Interviewer: The target is an archaeal cyclophilin TM1367-like domain-containing protein: MMKIKIKVKDFEVEGELYEDVAPKTVSAIAKALPIKGIVNRWGDEIYFETDVVVDEEENSKKFVELGDITYWIPGRAICIFFGKTPISDDKIRPASAVNVIGKVKDWEKFKDVWDGKQLKYLKNDIFSNFYLND

The starting nanobody, numbered sequentially along its chain, is: DVQLVESGGGLVQAGGSLGLSCAASGTIDDRSRMGWYRQAPGKQREMVATSVGGSFTYYADSAKGRFTISRDNAKNTVYLQMNSLKPEDTAVYYCNYYYSNKDSGTASYWGQGTQVTVSS

Backbone model:
Amino acid sequence: MMKIKIKVKDFEVEGELYEDVAPKTVSAIAKALPIKGIVNRWGDEIYFETDVVVDEEENSKKFVELGDITYWIPGRAICIFFGKTPISDDKIRPASAVNVIGKVKDWEKFKDVWDGKQLKYLKNDIFSNFYLND
Amino acid sequence: DVQLVESGGGLVQAGGSLGLSCAASGTIDDRSRMGWYRQAPGKQREMVATSVGGSFTYYADSAKGRFTISRDNAKNTVYLQMNSLKPEDTAVYYCNYYYSNKDSGTASYWGQGTQVTVSS
């Protein structure tokens, strides 16, 4: 597993990426770190588009769990789930199947993250050296 | 509240084309998400195409290259042009309007659906 940090102006959380079950997706993301994105909110999901290109399903699921980090192929987007989306019933449903690639520990902190908030994905081991100039 | 009315569904032969429209009434946020979902009998509702603020579009793999979403913000209307239709496209097609705002919270609205039936 690859350890990462996700920074938001008001907080940061630790996460892990699953190199074993999503090797191509995790490798592509790792090569692109640090990744900066502007949030789109969709129910209790946030996502942002990236330049990371993966066209292959890896650990692909139509239902996800609280704290899941995913890659959504249609949008080339990294998503974090912290509750139900607008199409969810009893289970958390993404807009379509997603590569489930990791997990964040403190997913509840994302409930206060709205459209336009800036997020940064950082490799944990190099935290102090990869902050953006803000 | 927002009310959504889909139209344009019907019966079409495989390989044919069909245009769907969804008109929204009420106050619409220009940056909102509007899109098309479908549900076949015994299956879960799935995304077909989504337009976010008229600038970004997303397609399900099953729709890419065959379907085109477009949006007319002046008419509060979203369209789905469906070409090269297959029997697997048979479903009820639902329009969705969604917005998210720190001050207003989130809201999601669905139309009643329009039936699309593709005969082989």

Designer: All structures and outcomes here are computed predictions of the binding interface, not measurements.

Interviewer: What does p.Tyr98Ile do? This CDR3 tyrosine lies against the target's Arg41, Trp42 and Pro86 and hydrogen-bonds to its Gly43 backbone.

Designer: The predicted effect is strongly negative, and the nanobody can no longer be placed reliably. Isoleucine lacks both the ring and the hydroxyl, so it probably preserves neither the packing nor the bond.

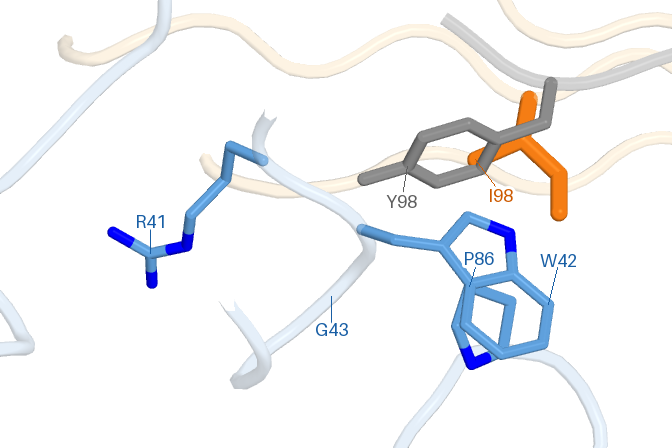
p.Tyr98Ile beside Arg41, Trp42, Gly43 and Pro86, with the old side chain gray, the new one orange and target residues blue. Each close-up shows one of several predicted models, with close polar atoms joined by dashes; some don't hold up in repeat predictions, and the text doesn't count them.

Interviewer: Next is p.Tyr59Ser/p.Ser100Ile/p.Gly105Ala/p.Ser108Thr. Ser100 rests on the target's Arg41, while Tyr59, Gly105 and Ser108 only graze its Pro74, Trp114 and Pro86, respectively.

Designer: The modelled interface deteriorates sharply, leaving no dependable arrangement. Isoleucine may crowd position 100, but the substitutions cannot be judged separately.

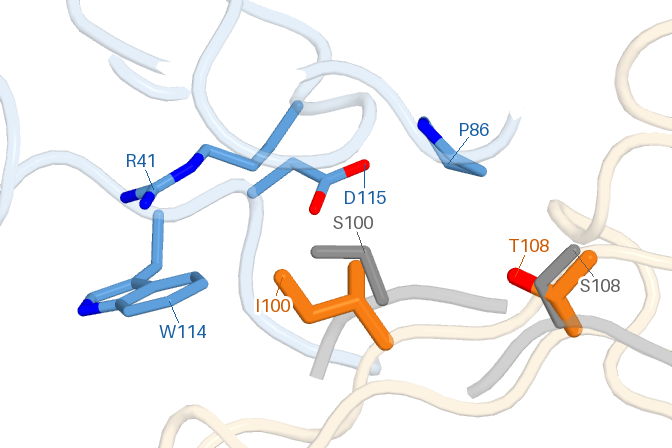
p.Ser100Ile/p.Ser108Thr near the target's Arg41, Pro86, Trp114 and Asp115.

Interviewer: And p.Arg33Val, in CDR1? The arginine leans on the target's Trp42 and hydrogen-bonds to its Tyr47.

Designer: The effect is predicted to be very negative, with the docking uncertain. Arginine can lay a long, charged side chain against an aromatic ring while donating hydrogen bonds. Valine presumably lacks the reach and polarity needed.

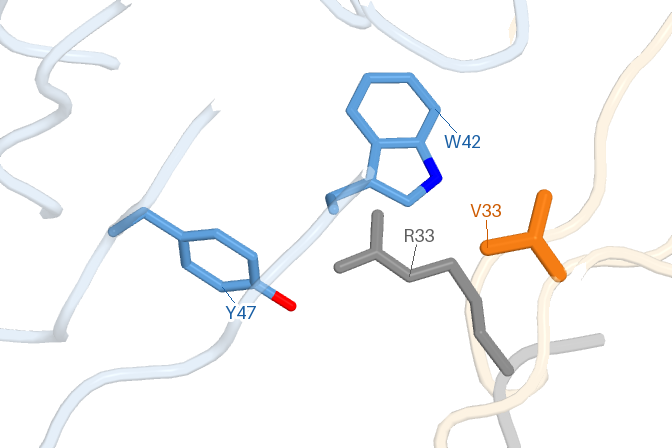
p.Arg33Val with the target's Trp42 and Tyr47.

Interviewer: What about p.Ser100Gln, replacing the serine against the target's Arg41?

Designer: The modelled interface deteriorates. Glutamine bonds to the target's Gly43 backbone and meets Trp114, but the binder's Thr106 loses Trp114 and its Gln44 loses the target's Arg93. The longer side chain seems to gain contacts at other residues' expense.

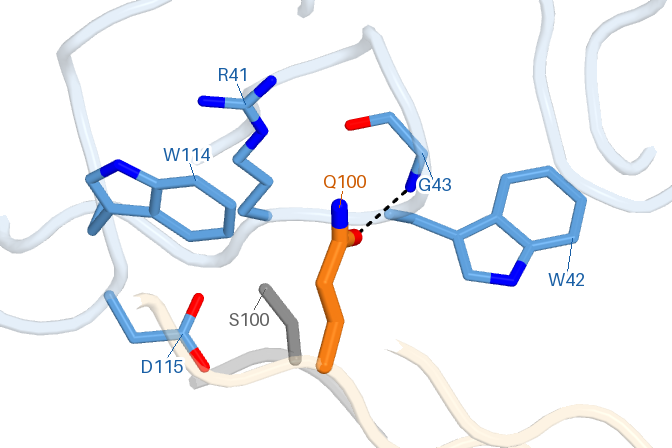
p.Ser100Gln among the target's Arg41, Trp42, Gly43, Trp114 and Asp115.

Interviewer: In CDR2, Tyr58 hydrogen-bonds to the target's Glu49 and sits against it, Trp72 and Gly75. How does p.Tyr58Arg fare?

Designer: Its predicted effect is heavily negative, and no trustworthy complex emerges. Although Glu49 offers an opposite charge, this spot beside Trp72 may suit an uncharged side chain better.

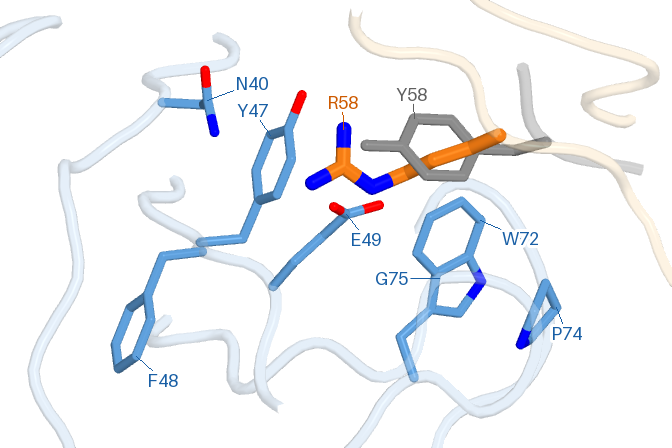
p.Tyr58Arg near the target's Tyr47, Glu49, Trp72 and Gly75.

Interviewer: Consider p.Arg33Leu/p.Tyr98His/p.Asn101Ser/p.Gly105Tyr. Arg33 and Tyr98 both contact the target's Trp42 and make their hydrogen bonds, while Asn101 and Gly105 skim its Trp114.

Designer: The modelled interface deteriorates severely, with no clear placement. Positions 33 and 98 have each proved sensitive alone, making them likely, though unconfirmed, causes.

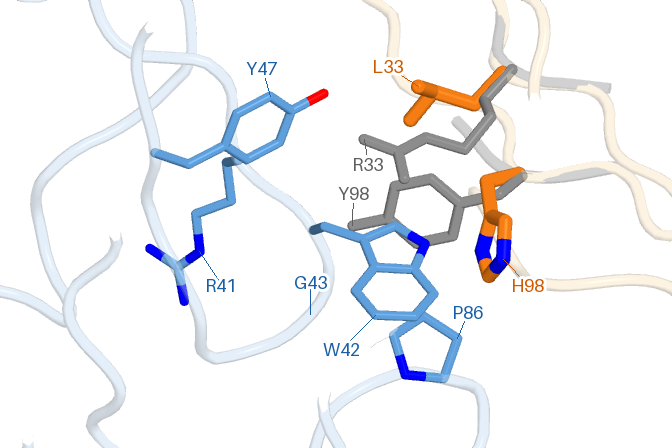
p.Arg33Leu/p.Tyr98His laid onto the parent's pose, near the target's Arg41, Trp42, Tyr47 and Pro86.

Interviewer: What happens with p.Ser100Asp, again next to the target's Arg41?

Designer: The predicted effect is steeply negative, and the binding mode is unresolved. A salt bridge might seem available, but the target's Asp115 is also nearby. Repulsion, or the cost of burying a larger, charged group, could explain the result.

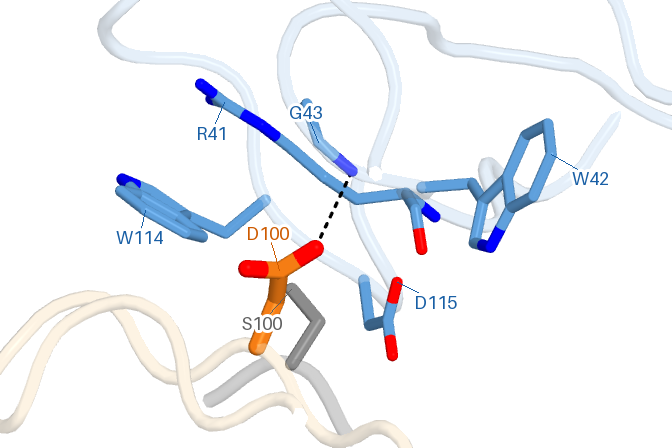
p.Ser100Asp with the target's Arg41, Trp114 and Asp115.

Interviewer: Then comes p.Tyr58Ile/p.Lys102Val/p.Gly105Ile/p.Thr106Tyr. Tyr58 has its contacts around the target's Glu49 and Trp72. Lys102 and Thr106 press on its Trp114, which Gly105 brushes.

Designer: The modelled interface deteriorates greatly and has no settled geometry. Extra bulk near Trp114 may disturb CDR3, but no single substitution can be blamed.

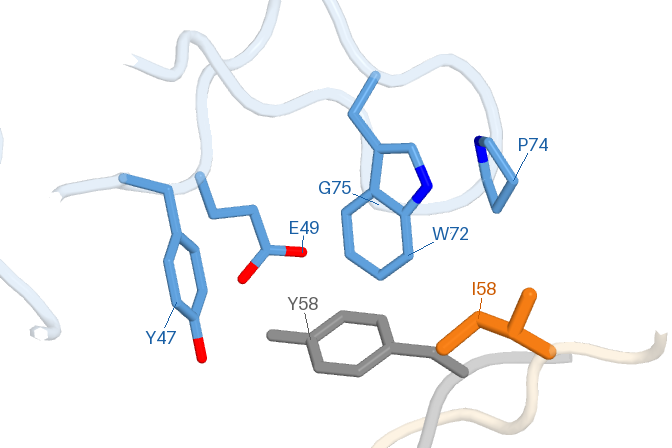
p.Tyr58Ile beside the target's Tyr47, Glu49, Trp72 and Gly75.

Interviewer: How about p.Val52Phe/p.Lys102Glu/p.Thr106Asn? Val52, in CDR2, hardly reaches the target's Tyr47, and the other two lie on its Trp114.

Designer: The modelled interface improves, and this candidate becomes the parent. Glu102 keeps Trp114 and forms a salt bridge with the target's Lys117, Asn106 bonds to its Gly43 backbone, and Phe52 still only grazes Tyr47. The binder's Arg33 gains a bond to the Arg41 backbone, while Tyr58 lets go of Glu49. The new polar pairings plausibly help, though none is tested alone.

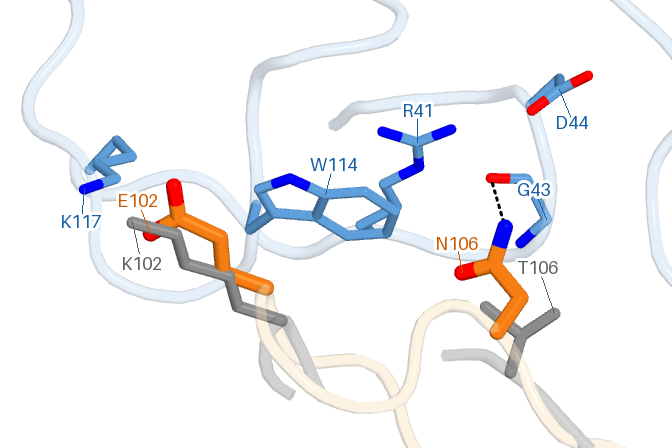
p.Lys102Glu/p.Thr106Asn with the target's Gly43, Trp114 and Lys117.

Interviewer: On that parent, what does p.Tyr58Trp/p.Ser100Pro/p.Asn106Phe do? Tyr58 now contacts the target's Trp72 and Pro74, Ser100 its Arg41, and Asn106 its Gly43.

Designer: The predicted effect is strongly negative, without a credible docking. Proline restricts the backbone, phenylalanine lacks asparagine's hydrogen-bonding amide, and tryptophan adds bulk. Any of these could contribute.

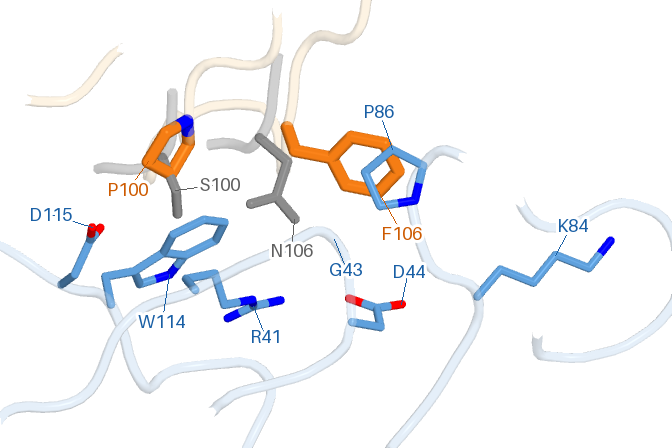
p.Ser100Pro/p.Asn106Phe near the target's Arg41, Gly43 and Trp114.

Interviewer: And p.Ser108Ala, where the CDR3 serine scarcely meets the target's Pro86?

Designer: Here the predicted effect is negative. Alanine makes no lasting contact, and the binder's Tyr98 loses a bond to the target's Arg41 backbone, although Phe52 picks up its Trp72. The serine may support the loop's shape, since its own contact explains little.

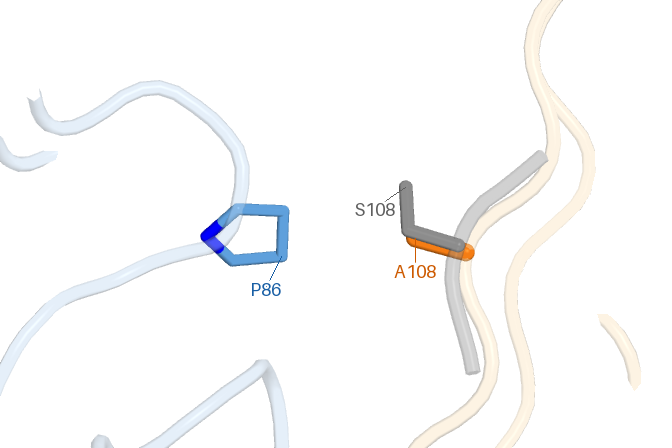
p.Ser108Ala and the target's Pro86.

Interviewer: Phe56, in CDR2, rests on the target's Glu49 and Gly75. What follows from p.Phe56Ile?

Designer: The modelled interface improves, so the substitution is carried forward. Isoleucine keeps those neighbors and adds Tyr47 and Trp72, suggesting that a compact, branched side chain fits better than a flat ring. Elsewhere, the binder's Arg31 reaches the target's Ile38, while framework residues Gln44 and Arg45 release its Arg93.

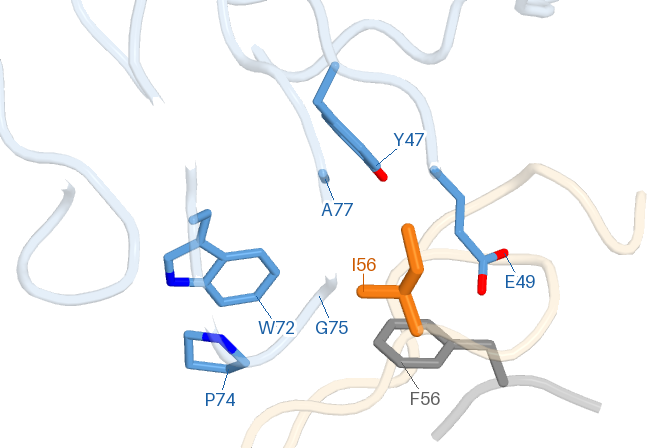
p.Phe56Ile among the target's Tyr47, Glu49, Trp72 and Gly75.

Interviewer: Take p.Asp29Arg/p.Gly53Asn/p.Ser55Arg/p.Tyr58Val. Asp29 and Gly53 have no consistent partners, Ser55 hydrogen-bonds to the target's Glu49, and Tyr58 lies against its Trp72 and Ser96.

Designer: The predicted effect is positive, giving a new parent. Asn53 bonds to the target's Asn40 and Tyr47, Arg55 forms a salt bridge with Glu49, and Val58 sits on Trp72 and Ala95. Arg29 finds no stable partner. The binder's Ser100 gains Trp114 and a bond to the Asp115 backbone, while Arg33 leaves Tyr47. CDR2 appears better matched, but the credit belongs to the set.

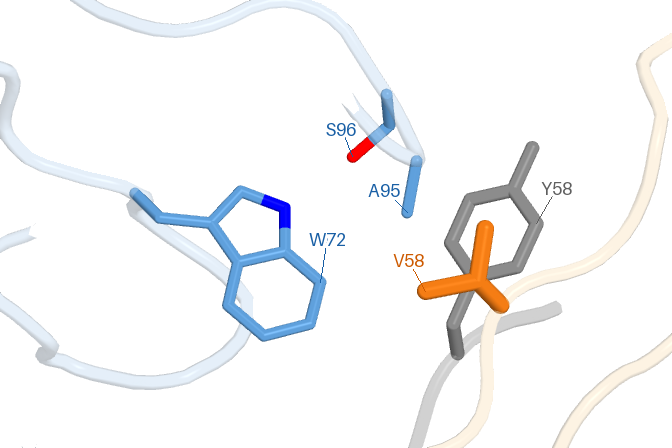
p.Tyr58Val beside the target's Trp72, Ala95 and Ser96.

Interviewer: What about p.Ile56His/p.Tyr98Trp/p.Asn101Val? Ile56 touches the target's Glu49, Trp72, Pro74 and Gly75. Tyr98 contacts its Trp42 and Pro86 and bonds to Gly43, while Asn101 brushes Trp114.

Designer: The modelled interface deteriorates substantially. His56 bonds to Glu49 but loses Pro74, Trp98 packs without the Gly43 bond, and Val101 remains peripheral. The binder's Ser100 also trades its side-chain bonding with Asp115 for a link between backbones. Disrupted hydrogen bonding in CDR3 is a plausible cause, though not an isolated one.

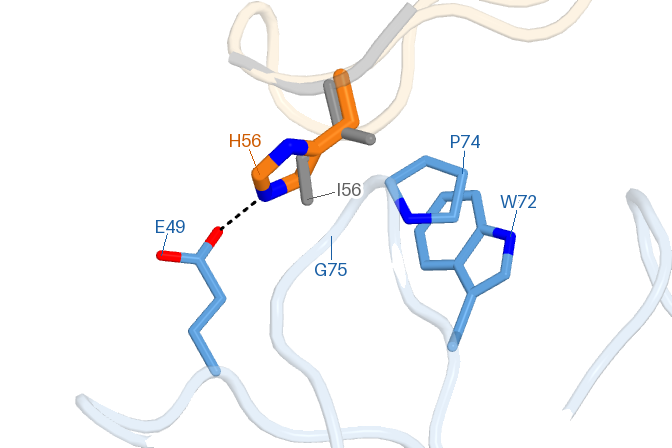
p.Ile56His with the target's Glu49, Trp72, Pro74 and Gly75.

Interviewer: How does p.Arg31His/p.Phe52Leu/p.Tyr98Lys/p.Ser100Asn fare? Arg31 contacts the target's Ile38, Asn40 and Asp115, and Phe52 now nestles among its Trp42, Tyr47, Trp72 and Ala95. Tyr98 holds Trp42, Gly43 and Pro86, while Ser100 meets Arg41, Trp114 and Asp115.

Designer: The predicted effect is markedly negative, and the nanobody's position becomes uncertain. Several well-connected residues change together, probably costing both aromatic packing and hydrogen bonds.

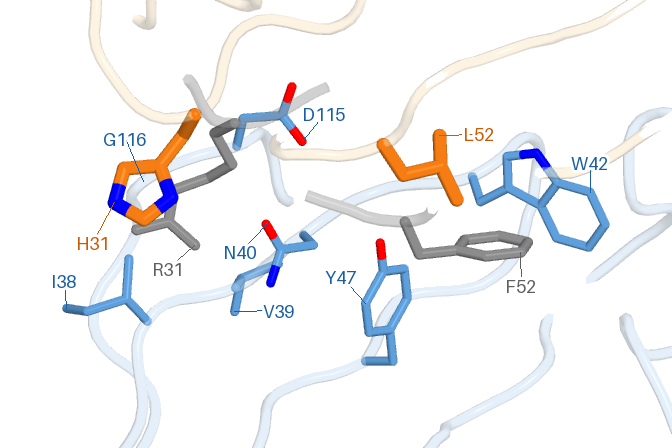
p.Arg31His/p.Phe52Leu near the target's Ile38, Asn40, Trp42, Tyr47 and Asp115.

Interviewer: Which design is best overall?

Designer: The one carrying p.Asp29Arg/p.Val52Phe/p.Gly53Asn/p.Ser55Arg/p.Phe56Ile/p.Tyr58Val/p.Lys102Glu/p.Thr106Asn. Its interface is confidently modelled and greatly improved over the start: DVQLVESGGGLVQAGGSLGLSCAASGTIRDRSRMGWYRQAPGKQREMVATSFNGRITVYADSAKGRFTISRDNAKNTVYLQMNSLKPEDTAVYYCNYYYSNEDSGNASYWGQGTQVTVSS

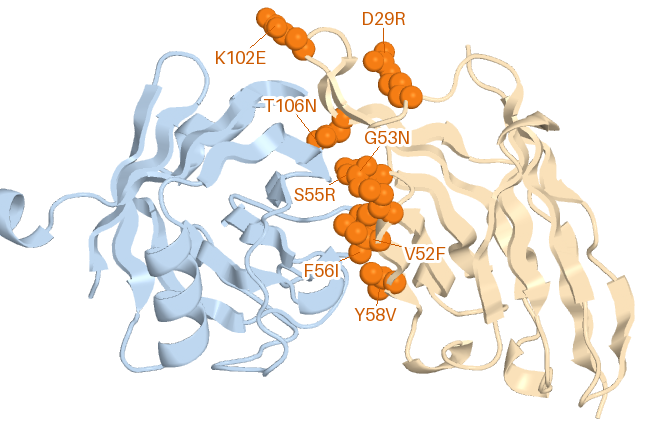
The whole final complex, with the target pale blue, the binder pale orange and side chains that differ from the start as orange spheres.

Interviewer: So what does this target want from a binder?

Designer: The predictions favor surrounding the target's Trp42 with the binder's Arg33, Phe52 and Tyr98, with that tyrosine and Asn106 bonding to the Gly43 backbone. Position 100 seems to need a small, neutral serine beside the target's Arg41, Trp114 and Asp115.

Around the target's Trp72, they favor compact hydrophobic residues: Ile56 and, within its set, Val58. The best design also has Arg31 and Asn53 bonding to the target's Asn40, Arg55 pairing with its Glu49, and Glu102 on its Trp114, though the earlier salt bridge to Lys117 does not persist. Framework residues Tyr37 and Met47 cover the target's Ile87.

The predictions argue against swapping Arg33 or Tyr98 for aliphatic residues, enlarging Ser100, removing the Ser108 hydroxyl, or placing arginine at 58. A nearby opposite charge is not reason enough to introduce a charged side chain.